# Swaps in a minibinder against a Rap1a immunity protein

The target is a Rap1a immunity protein domain-containing protein from Rhodobacterales.

Target sequence: MAVTGLAICPQVSLAEGFTGKDFSAWPVESQDSFIQTSVTMAGVVLTQLQPEKSTCIDKWYIGEGRRAERDAYIRETIIAYSNFHPSGTLLAILVEACGSLK

Starting minibinder: QKKKKSIKEILKNALKIFYEFIKNDKFKKEVIKYTMEFFLELLSEIVDEDDEDAARFIKRLFKKYRETGDPEELIEFIDSQ

The predicted pose of the binder on its target:
Amino acid sequence: MAVTGLAICPQVSLAEGFTGKDFSAWPVESQDSFIQTSVTMAGVVLTQLQPEKSTCIDKWYIGEGRRAERDAYIRETIIAYSNFHPSGTLLAILVEACGSLK
Amino acid sequence: QKKKKSIKEILKNALKIFYEFIKNDKFKKEVIKYTMEFFLELLSEIVDEDDEDAARFIKRLFKKYRETGDPEELIEFIDSQ
């Protein structure tokens, strides 16, 4: 409901939808692995395509020792939007932090 | 941009780096599966719709990945393109 700026792309792939509820059932270390790998890969791919966005993401995610805080925020947000795909929620978080990726 | 770093080449390199990373984290197969989904969704967000070749390439990646759910097979598919 309060999906402001989130690009929700419902995966109509019925057999194996992945949601924030599914994510919430993972062990914390698995949740951390998803978050850290996803944000890292966003930074890597953006280095070649939109280097200013890559810099913004690195600064937002790691800058000033905030990684633990950002991990918690991302985790809590994904879990709060339990009906939505975590990929969409995470993308929306990055867009809110650093602007459109287009 | 004269040196033509095609979006395909950038994507291939990023996927290869990602693949090396996930090989070290094999015990979390389900995590790897959905992290790859995030990566494909990210690429869809980045790619300009006017770049028909890149847009079609991403659609083929999604289709291949939905068929297999296997990152290694996706890397092999990309190398064959």
């Amino acid at each position: 409901m309060a999906v402001t700026g989130l690009a929700i792309c419902p995966q109509v792939s019925l057999a194996e939808g992945f949601t924030g509820k599914d994510f919430s059932a993972w062990p914390v270390e698995s949740q951390d692995s998803f978050i850290q790998t996803s944000v890292t890969m966003a930074g890597v791919v953006l280095t070649q395509l939109q280097p200013e966005k890559s810099t913004c993401i690195d600064k937002w995610y790691i800058g000033e020792g905030r990684r633990a805080e950002r991990d918690a925020y991302i985790r809590e947000t994904i879990i709060a939007y339990s009906n939505f795909h975590p990929s969409g929620t995470l993308l929306a978080i990055l867009v809110e932090a650093c602007g459109s990726l287009k | 941009q004269k040196k033509k770093k095609s979006i395909k080449e950038i994507l291939k390199n990023a996927l290869k780096i990602f693949y090396e990373f996930i090989k070290n984290d094999k015990f979390k197969k389900e995590v790897i599966k959905y992290t790859m989904e995030f990566f494909l969704e990210l690429l869809s967000e980045i790619v300009d719709e006017d770049d028909e070749d890149a847009a079609r390439f991403i659609k083929r990646l999604f289709k291949k990945y939905r068929e297999t759910g296997d990152p290694e097979e996706l890397i092999e598919f990309i190398d064959s393109q």

All structures here are predicted, and every binding outcome is computed from them, not measured.

## L11I, Y34F, E37L and E45R

In the starting binder, Tyr34 rests on target Phe18 and Trp26, Glu37 hydrogen-bonds to target His85, Glu45 meets target Leu101, and Leu11 has no steady partner. The mutant is a predicted loss, so the start remains the running best. Phe34 keeps its aromatic partners, but Leu37 cannot make the hydrogen bond and Arg45 shifts to target Leu91. Removing the two acids may be the cost.

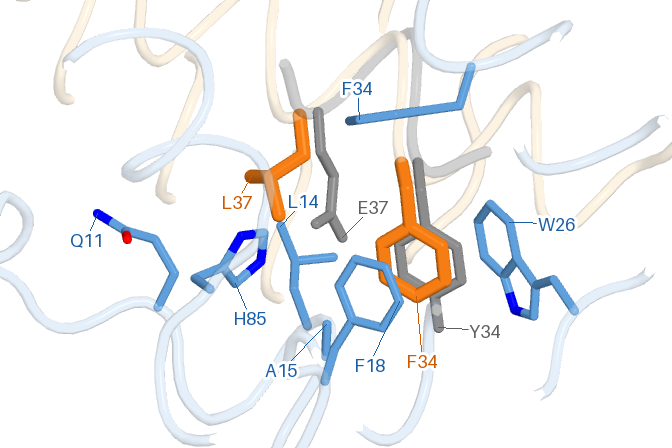
Y34F and E37L near target Phe18, Trp26 and His85, with old side chains gray, new ones orange and target residues blue. Here and below, any dashes link polar atoms that lie close in one sampled model; the text goes by what most predictions agree on, which may be fewer bonds.

## I10V, F38H, S44E and I46E

Binder Phe38 sits among target Phe34, Ser38, Ser87, Leu90 and Leu91. Binder Ile10 and Ile46 flank target Leu49, while Ser44 makes no lasting contact. A large predicted loss follows, with no reliable placement of the binder. Polar groups at 38 and 46 probably suit these oily surfaces poorly.

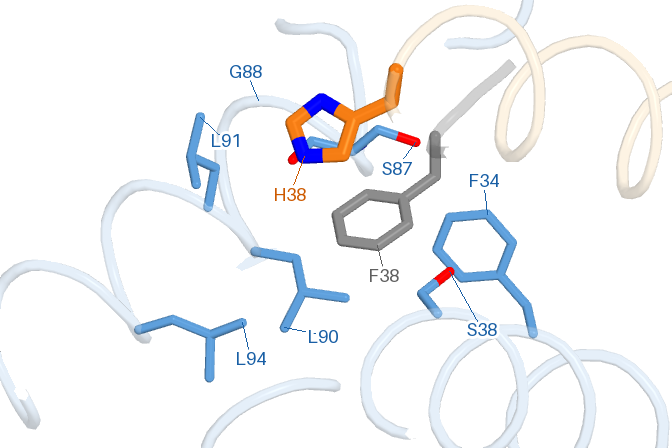
F38H among target Phe34, Ser87, Leu90 and Leu91.

## F18V and Y34N

Binder Phe18 lies on target Thr37 and Met41, and binder Tyr34 on target Phe18 and Trp26. Together the swaps give a predicted gain and become the running best. Val18 retains Met41, Asn34 adds target Phe34, and binder Phe39 now reaches target Ser38 and Ala42. Smaller side chains may let the helices settle closer.

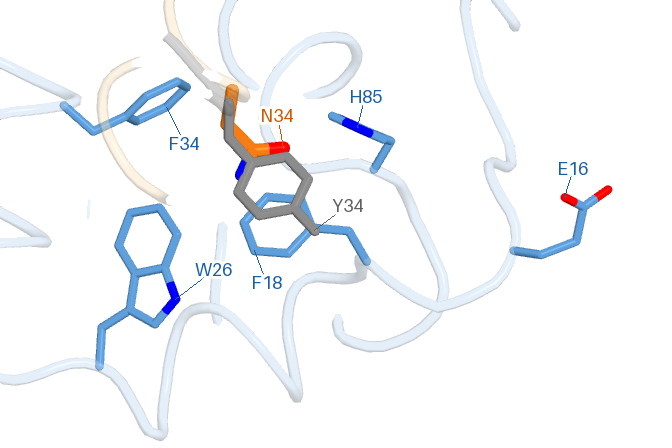
Y34N beside target Phe18, Trp26 and Phe34.

## F27N, K28L, F38L and F39L

In the binder's loop, Phe27 contacts target Ser33 and Lys28 grazes target Pro27 and Ser30. On its second helix, Phe38 occupies the pocket by target Leu90, and Phe39 spans target Ser38, Met41, Ala42 and Val45. The predicted loss is large. Although Asn27 hydrogen-bonds to Ser30, Leu38 gives up target Phe34 and Leu39 keeps only Met41, suggesting that the core is underfilled.

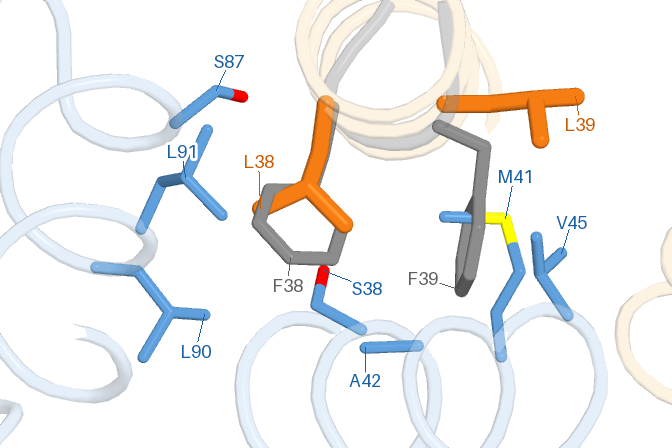
F38L and F39L facing target Met41, Val45 and Leu90.

## E37K and F38M

Binder Glu37 hydrogen-bonds to target His85, next to Phe38 in its pocket. This pair brings a large predicted loss. Lys37 still touches His85 but without the bond, and Met38 loses target Phe34 and Leu90. A flexible chain probably replaces the flat ring poorly, though the charge reversal could also matter.

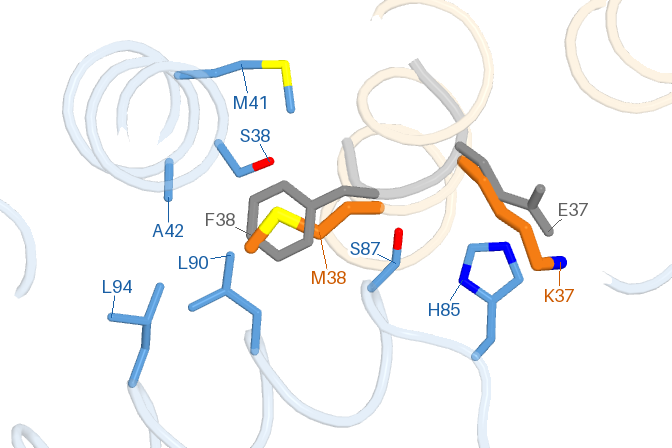
F38M and E37K near target His85, Ser87 and Leu90.

## I22Y and E37N

Binder Ile22 only brushes target Thr37, while Glu37 bonds to target His85. The outcome is a large predicted loss, even though Tyr22 hydrogen-bonds to Thr37 and Asn37 to His85 and target Ser87. Binder Phe39 slips off target Ser38 and Ala42, so the new bonds may come at the expense of central packing.

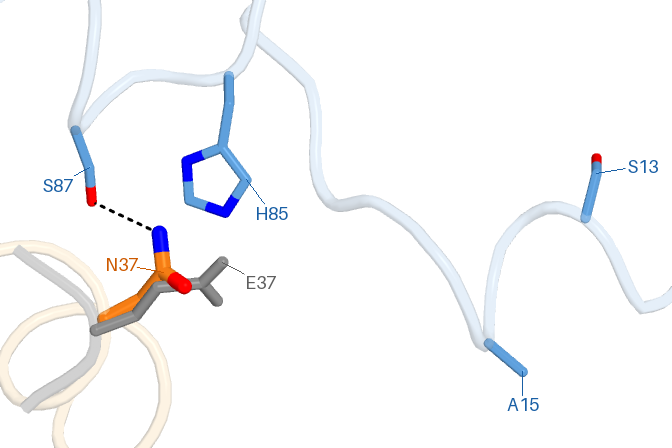
E37N beside target His85 and Ser87.

## E41D and R66Y

Binder Glu41 skims target Ser87, Gly88 and Leu91, and Arg66, on the third helix, has no regular target contact. The mutant suffers a large predicted loss. Asp41 skims the same residues and Tyr66 stays unengaged. Packing shifts along the binder's first helix, but the contacts offer no clear explanation.

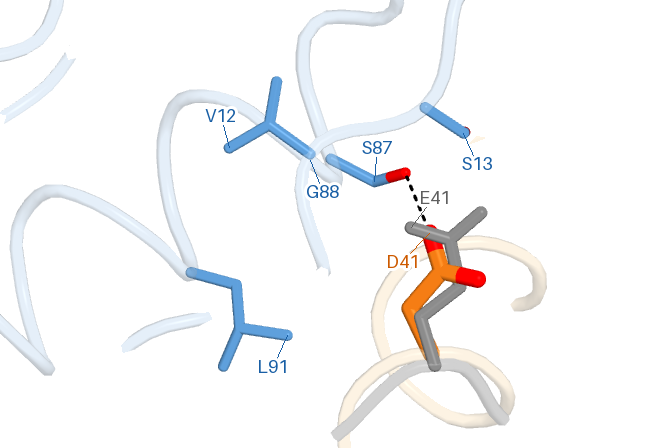
E41D near target Ser87, Gly88 and Leu91.

## L11F and I22L

On the binder's first helix, Leu11 lightly touches target Leu49 and Ile22 lightly touches target Thr37. A large predicted loss results. Phe11 remains marginal and Leu22 packs against Thr37, while binder Phe39 again leaves target Ser38 and Ala42. Peripheral swaps may be disturbing how the core sits.

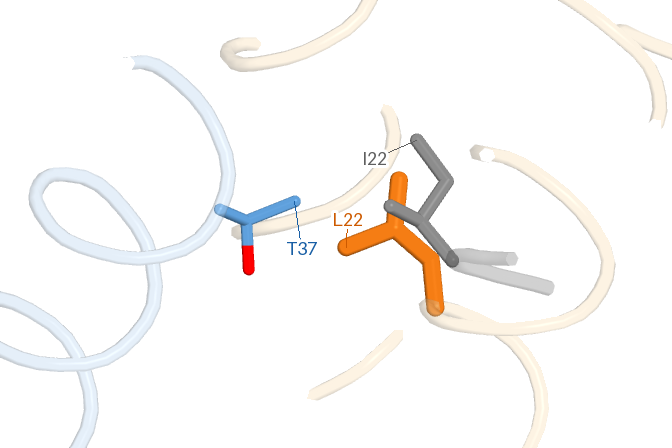
I22L next to target Thr37.

## E37Y and E41V

Binder Glu37 holds its hydrogen bond to target His85, and Glu41 hovers by target Leu91. Swapping both yields a predicted gain, and the mutant takes over as the running best. Tyr37 lies against His85 and target Ser87, while Val41 packs on target Val12 and Leu91. The bond is dispensable here, perhaps because a broad ring and a nonpolar neighbor cover this edge better than acids.

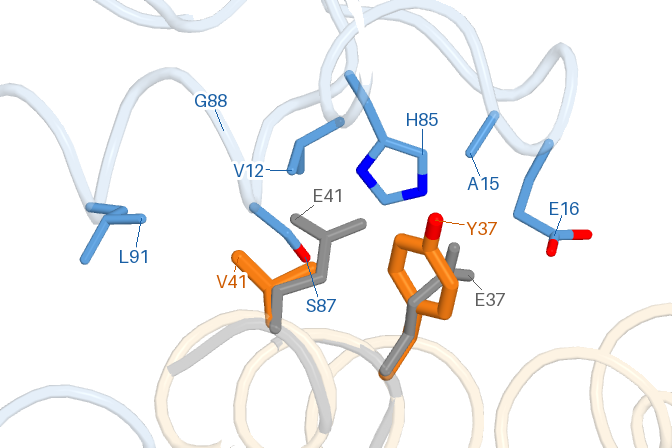
E37Y and E41V against target Val12, His85, Ser87 and Leu91.

## F39Y and E45K

Binder Phe39 covers the target helix from Ser38 to Val45, and Glu45 contacts target Leu91, Leu101 and Lys102. The predictions show a large loss. Tyr39 hydrogen-bonds to the target backbone, while Lys45 keeps only Leu91. Burying a hydroxyl may be costly, and Lys102 would be expected to repel another lysine.

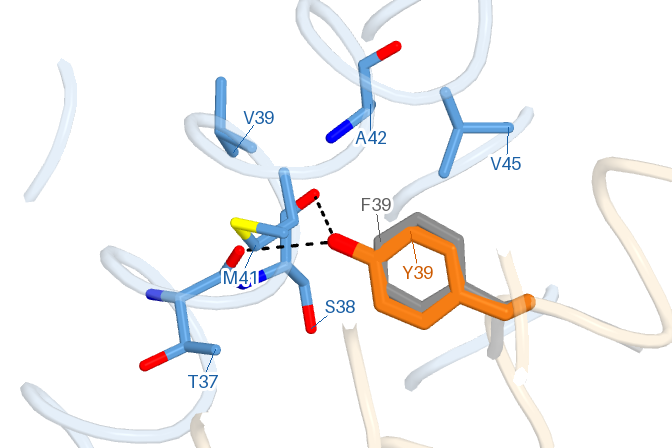
F39Y against target Thr37, Ser38, Met41 and Ala42.

## T35P, Y37F, F39K and L43S

Along the binder's second helix, Thr35 grazes target Phe34, Tyr37 rests on target His85, Phe39 covers target Met41 and Val45, and Leu43 brushes target Leu49. The predicted loss is large, and the model cannot settle on a bound position. Proline likely disrupts the helix, and lysine brings charge to a nonpolar patch.

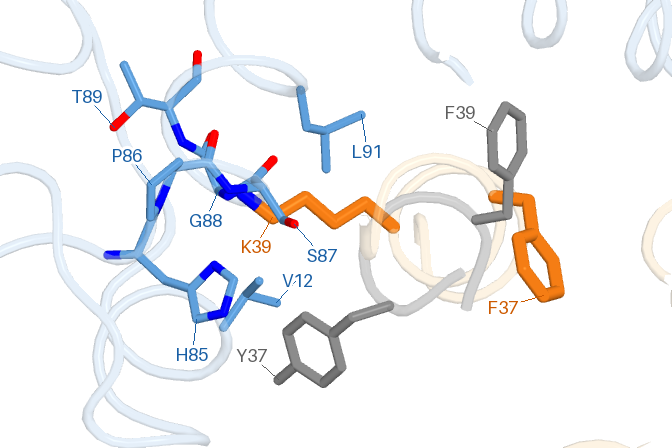
F39K and Y37F, overlaid on the earlier design's pose, near target His85, Ser87 and Leu91.

## E45D and I46V

Binder Glu45 reaches target Leu91, Leu101 and Lys102, while Ile46 touches target Leu46, Leu49, Gln50 and Leu101. Shortening both produces a large predicted loss. Asp45 keeps Leu91 and a backbone hydrogen bond with Lys102 but loses Leu101, and Val46 drops Leu46 and Gln50. Together they may lack the necessary reach.

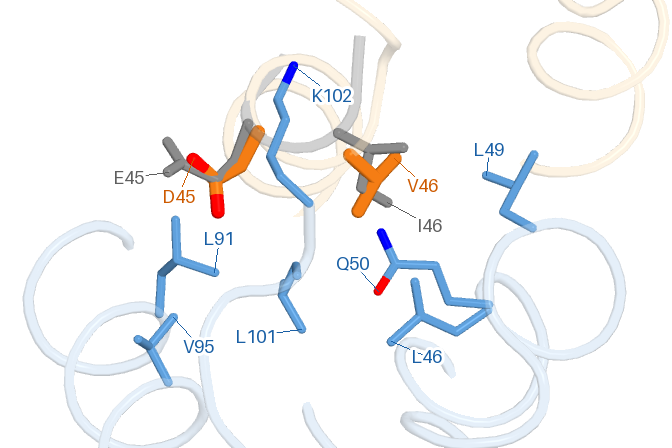
I46V and E45D near target Leu49, Leu101 and Lys102.

## I22M, N34E, T35V and I46V

Binder Ile22 contacts target Thr37, and Asn34 sits among target Phe18, Trp26 and Phe34. Binder Thr35 barely reaches that Phe34, and Ile46 lies by target Leu49. A predicted gain makes this the running best, with all four swaps carried forward. Glu34 adds a hydrogen bond to target His85 and Val35 packs on Phe34, both plausible contributors, while Met22 keeps Thr37. Val46 is tolerated here, which points toward Asp45 in the previous loss.

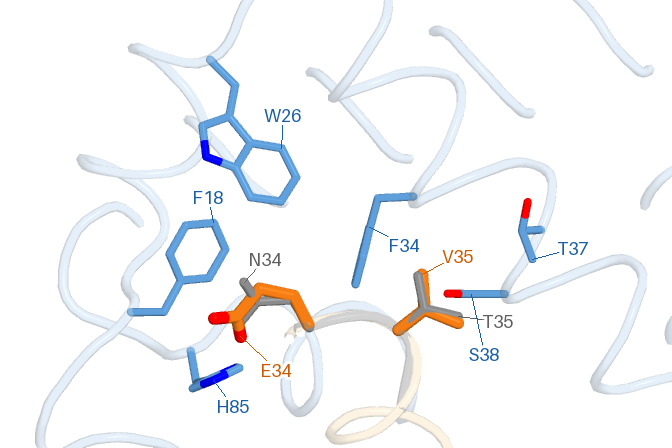
N34E and T35V beside target Trp26, Phe34 and His85.

## F27M and F39V

Binder Phe27 leans on target Ser33 and Thr37, and Phe39 on target Ser38, Met41, Ala42 and Val45. Predicted binding is essentially unchanged, and the running best stands. Met27 keeps Thr37, but Val39 scarcely touches the target. Binder Phe38 and Leu43 pick up Ala42 and Val45, so neighbors can apparently cover for the missing ring.

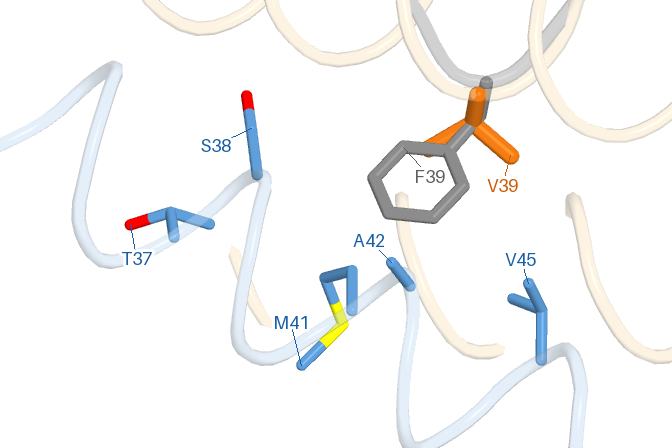
F39V opposite target Met41, Ala42 and Val45.

## I10S, V18A, F38M and L43I

Binder Ile10 packs against target Gln48 and Leu49, Val18 against target Met41, and Phe38 in its pocket, while Leu43 grazes Leu49. Here the predicted loss is large. Ser10, Ala18 and Ile43 make only faint contact, and Met38 again loses target Phe34. Thinner packing on both helices is the likely cause.

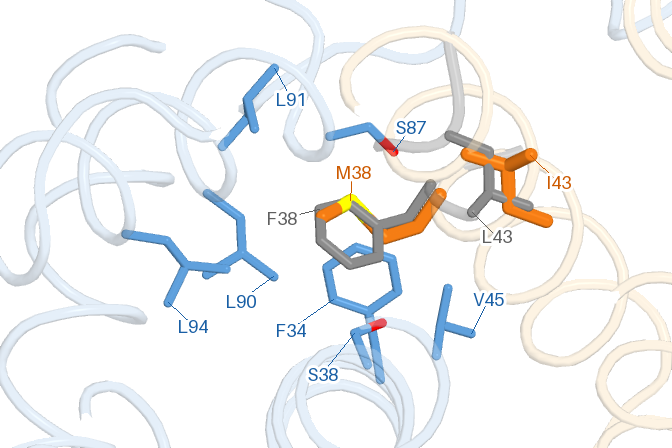
F38M and L43I near target Phe34, Val45 and Leu90.

## E30M and L42I

Binder Glu30 rests on target Trp26, and Leu42 on target Ala42. The prediction hardly moves, and neither swap is kept. Met30 retains Trp26, while Ile42 trades Ala42 for target Leu101, apparently an even exchange.

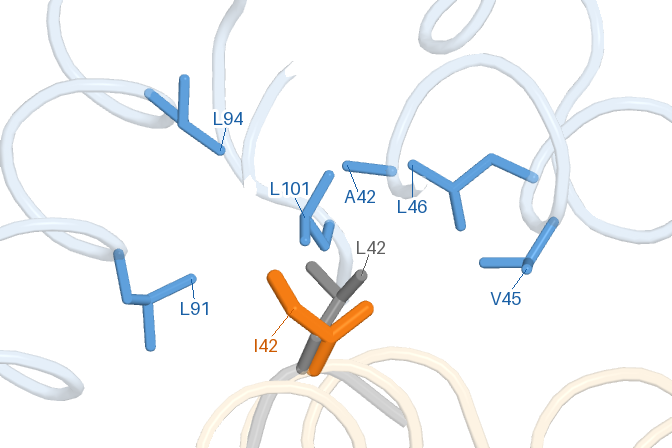
L42I between target Ala42 and Leu101.

## Y37T and E45Y

Binder Tyr37 covers target His85 and Ser87, and Glu45 now forms a salt bridge with target Lys102. The swaps amount to a predicted loss. Thr37 keeps only His85, and Tyr45 adds target Val95 but forfeits the bridge. The extra packing seemingly cannot repay the lost ring and charge pair.

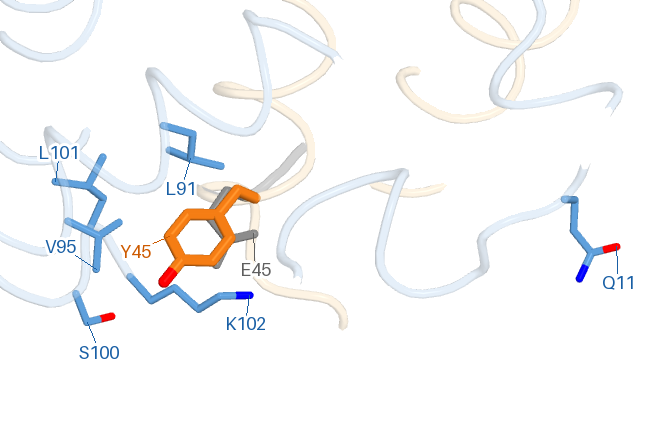
E45Y near target Leu91, Val95, Leu101 and Lys102.

## L11V and F27L

Binder Leu11 just reaches target Leu49, and Phe27 lies on target Ser33 and Thr37. With no real predicted change, the running best stays. Val11 loses its faint contact and Leu27 keeps both partners, suggesting that the loop needs no aromatic ring.

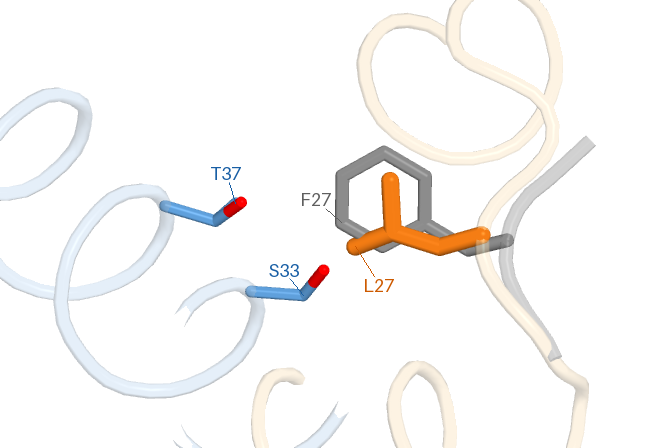
F27L beside target Ser33 and Thr37.

## K28D and V41L

Binder Lys28 skims target Pro27 and Ser30, while Val41 packs on target Val12 and Leu91. The mutant comes out about level in the predictions and is not adopted. Asp28 stays peripheral and Leu41 turns toward target Ser87, so both positions seem to allow some latitude.

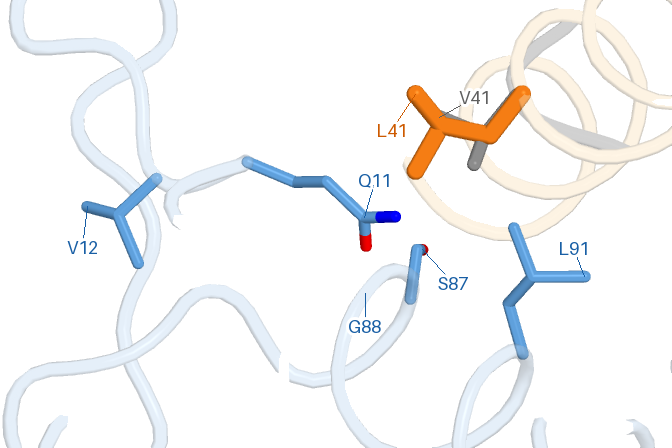
V41L near target Val12, Ser87 and Leu91.

## The resulting design

The overall best carries F18V, I22M, Y34E, T35V, E37Y, E41V and I46V. It shows a large predicted gain over the start, with a confidently modelled interface.

Final minibinder: QKKKKSIKEILKNALKIVYEFMKNDKFKKEVIKEVMYFFLVLLSEVVDEDDEDAARFIKRLFKKYRETGDPEELIEFIDSQ

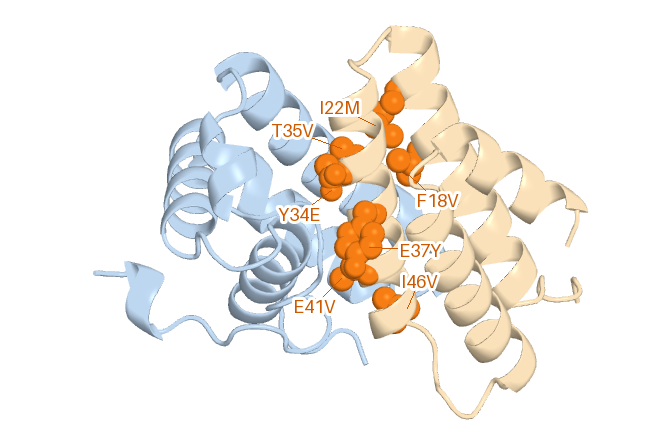
The final complex, with the target pale blue, the binder pale orange and side chains that differ from the start as orange spheres.

## What this target wants

The predictions favor a largely nonpolar binder face centered on the second helix, though no swap was tested alone. Binder position 38 is best kept as phenylalanine against target Phe34, Ser87 and Leu90, and position 45 as glutamate beside target Lys102. Every mutant altering either is a predicted loss.

Around these, the predictions favor glutamate at binder position 34, bonding to target His85, tyrosine at 37, and valine at 35 and 41. Hydrophobic residues at binder positions 10, 14, 18, 39, 42 and 46 cover the target stretch from Met41 to Leu49. They need not be large, since valine serves at 18 and 46 and is tolerated at 39. Binder positions 27, 28 and 30 appear more forgiving.

The swaps to avoid are those that put polar or charged groups on this nonpolar face, proline in the second helix, or positive charge at binder position 45. Added hydrogen bonds are no guarantee of a predicted gain, particularly when central packing loosens.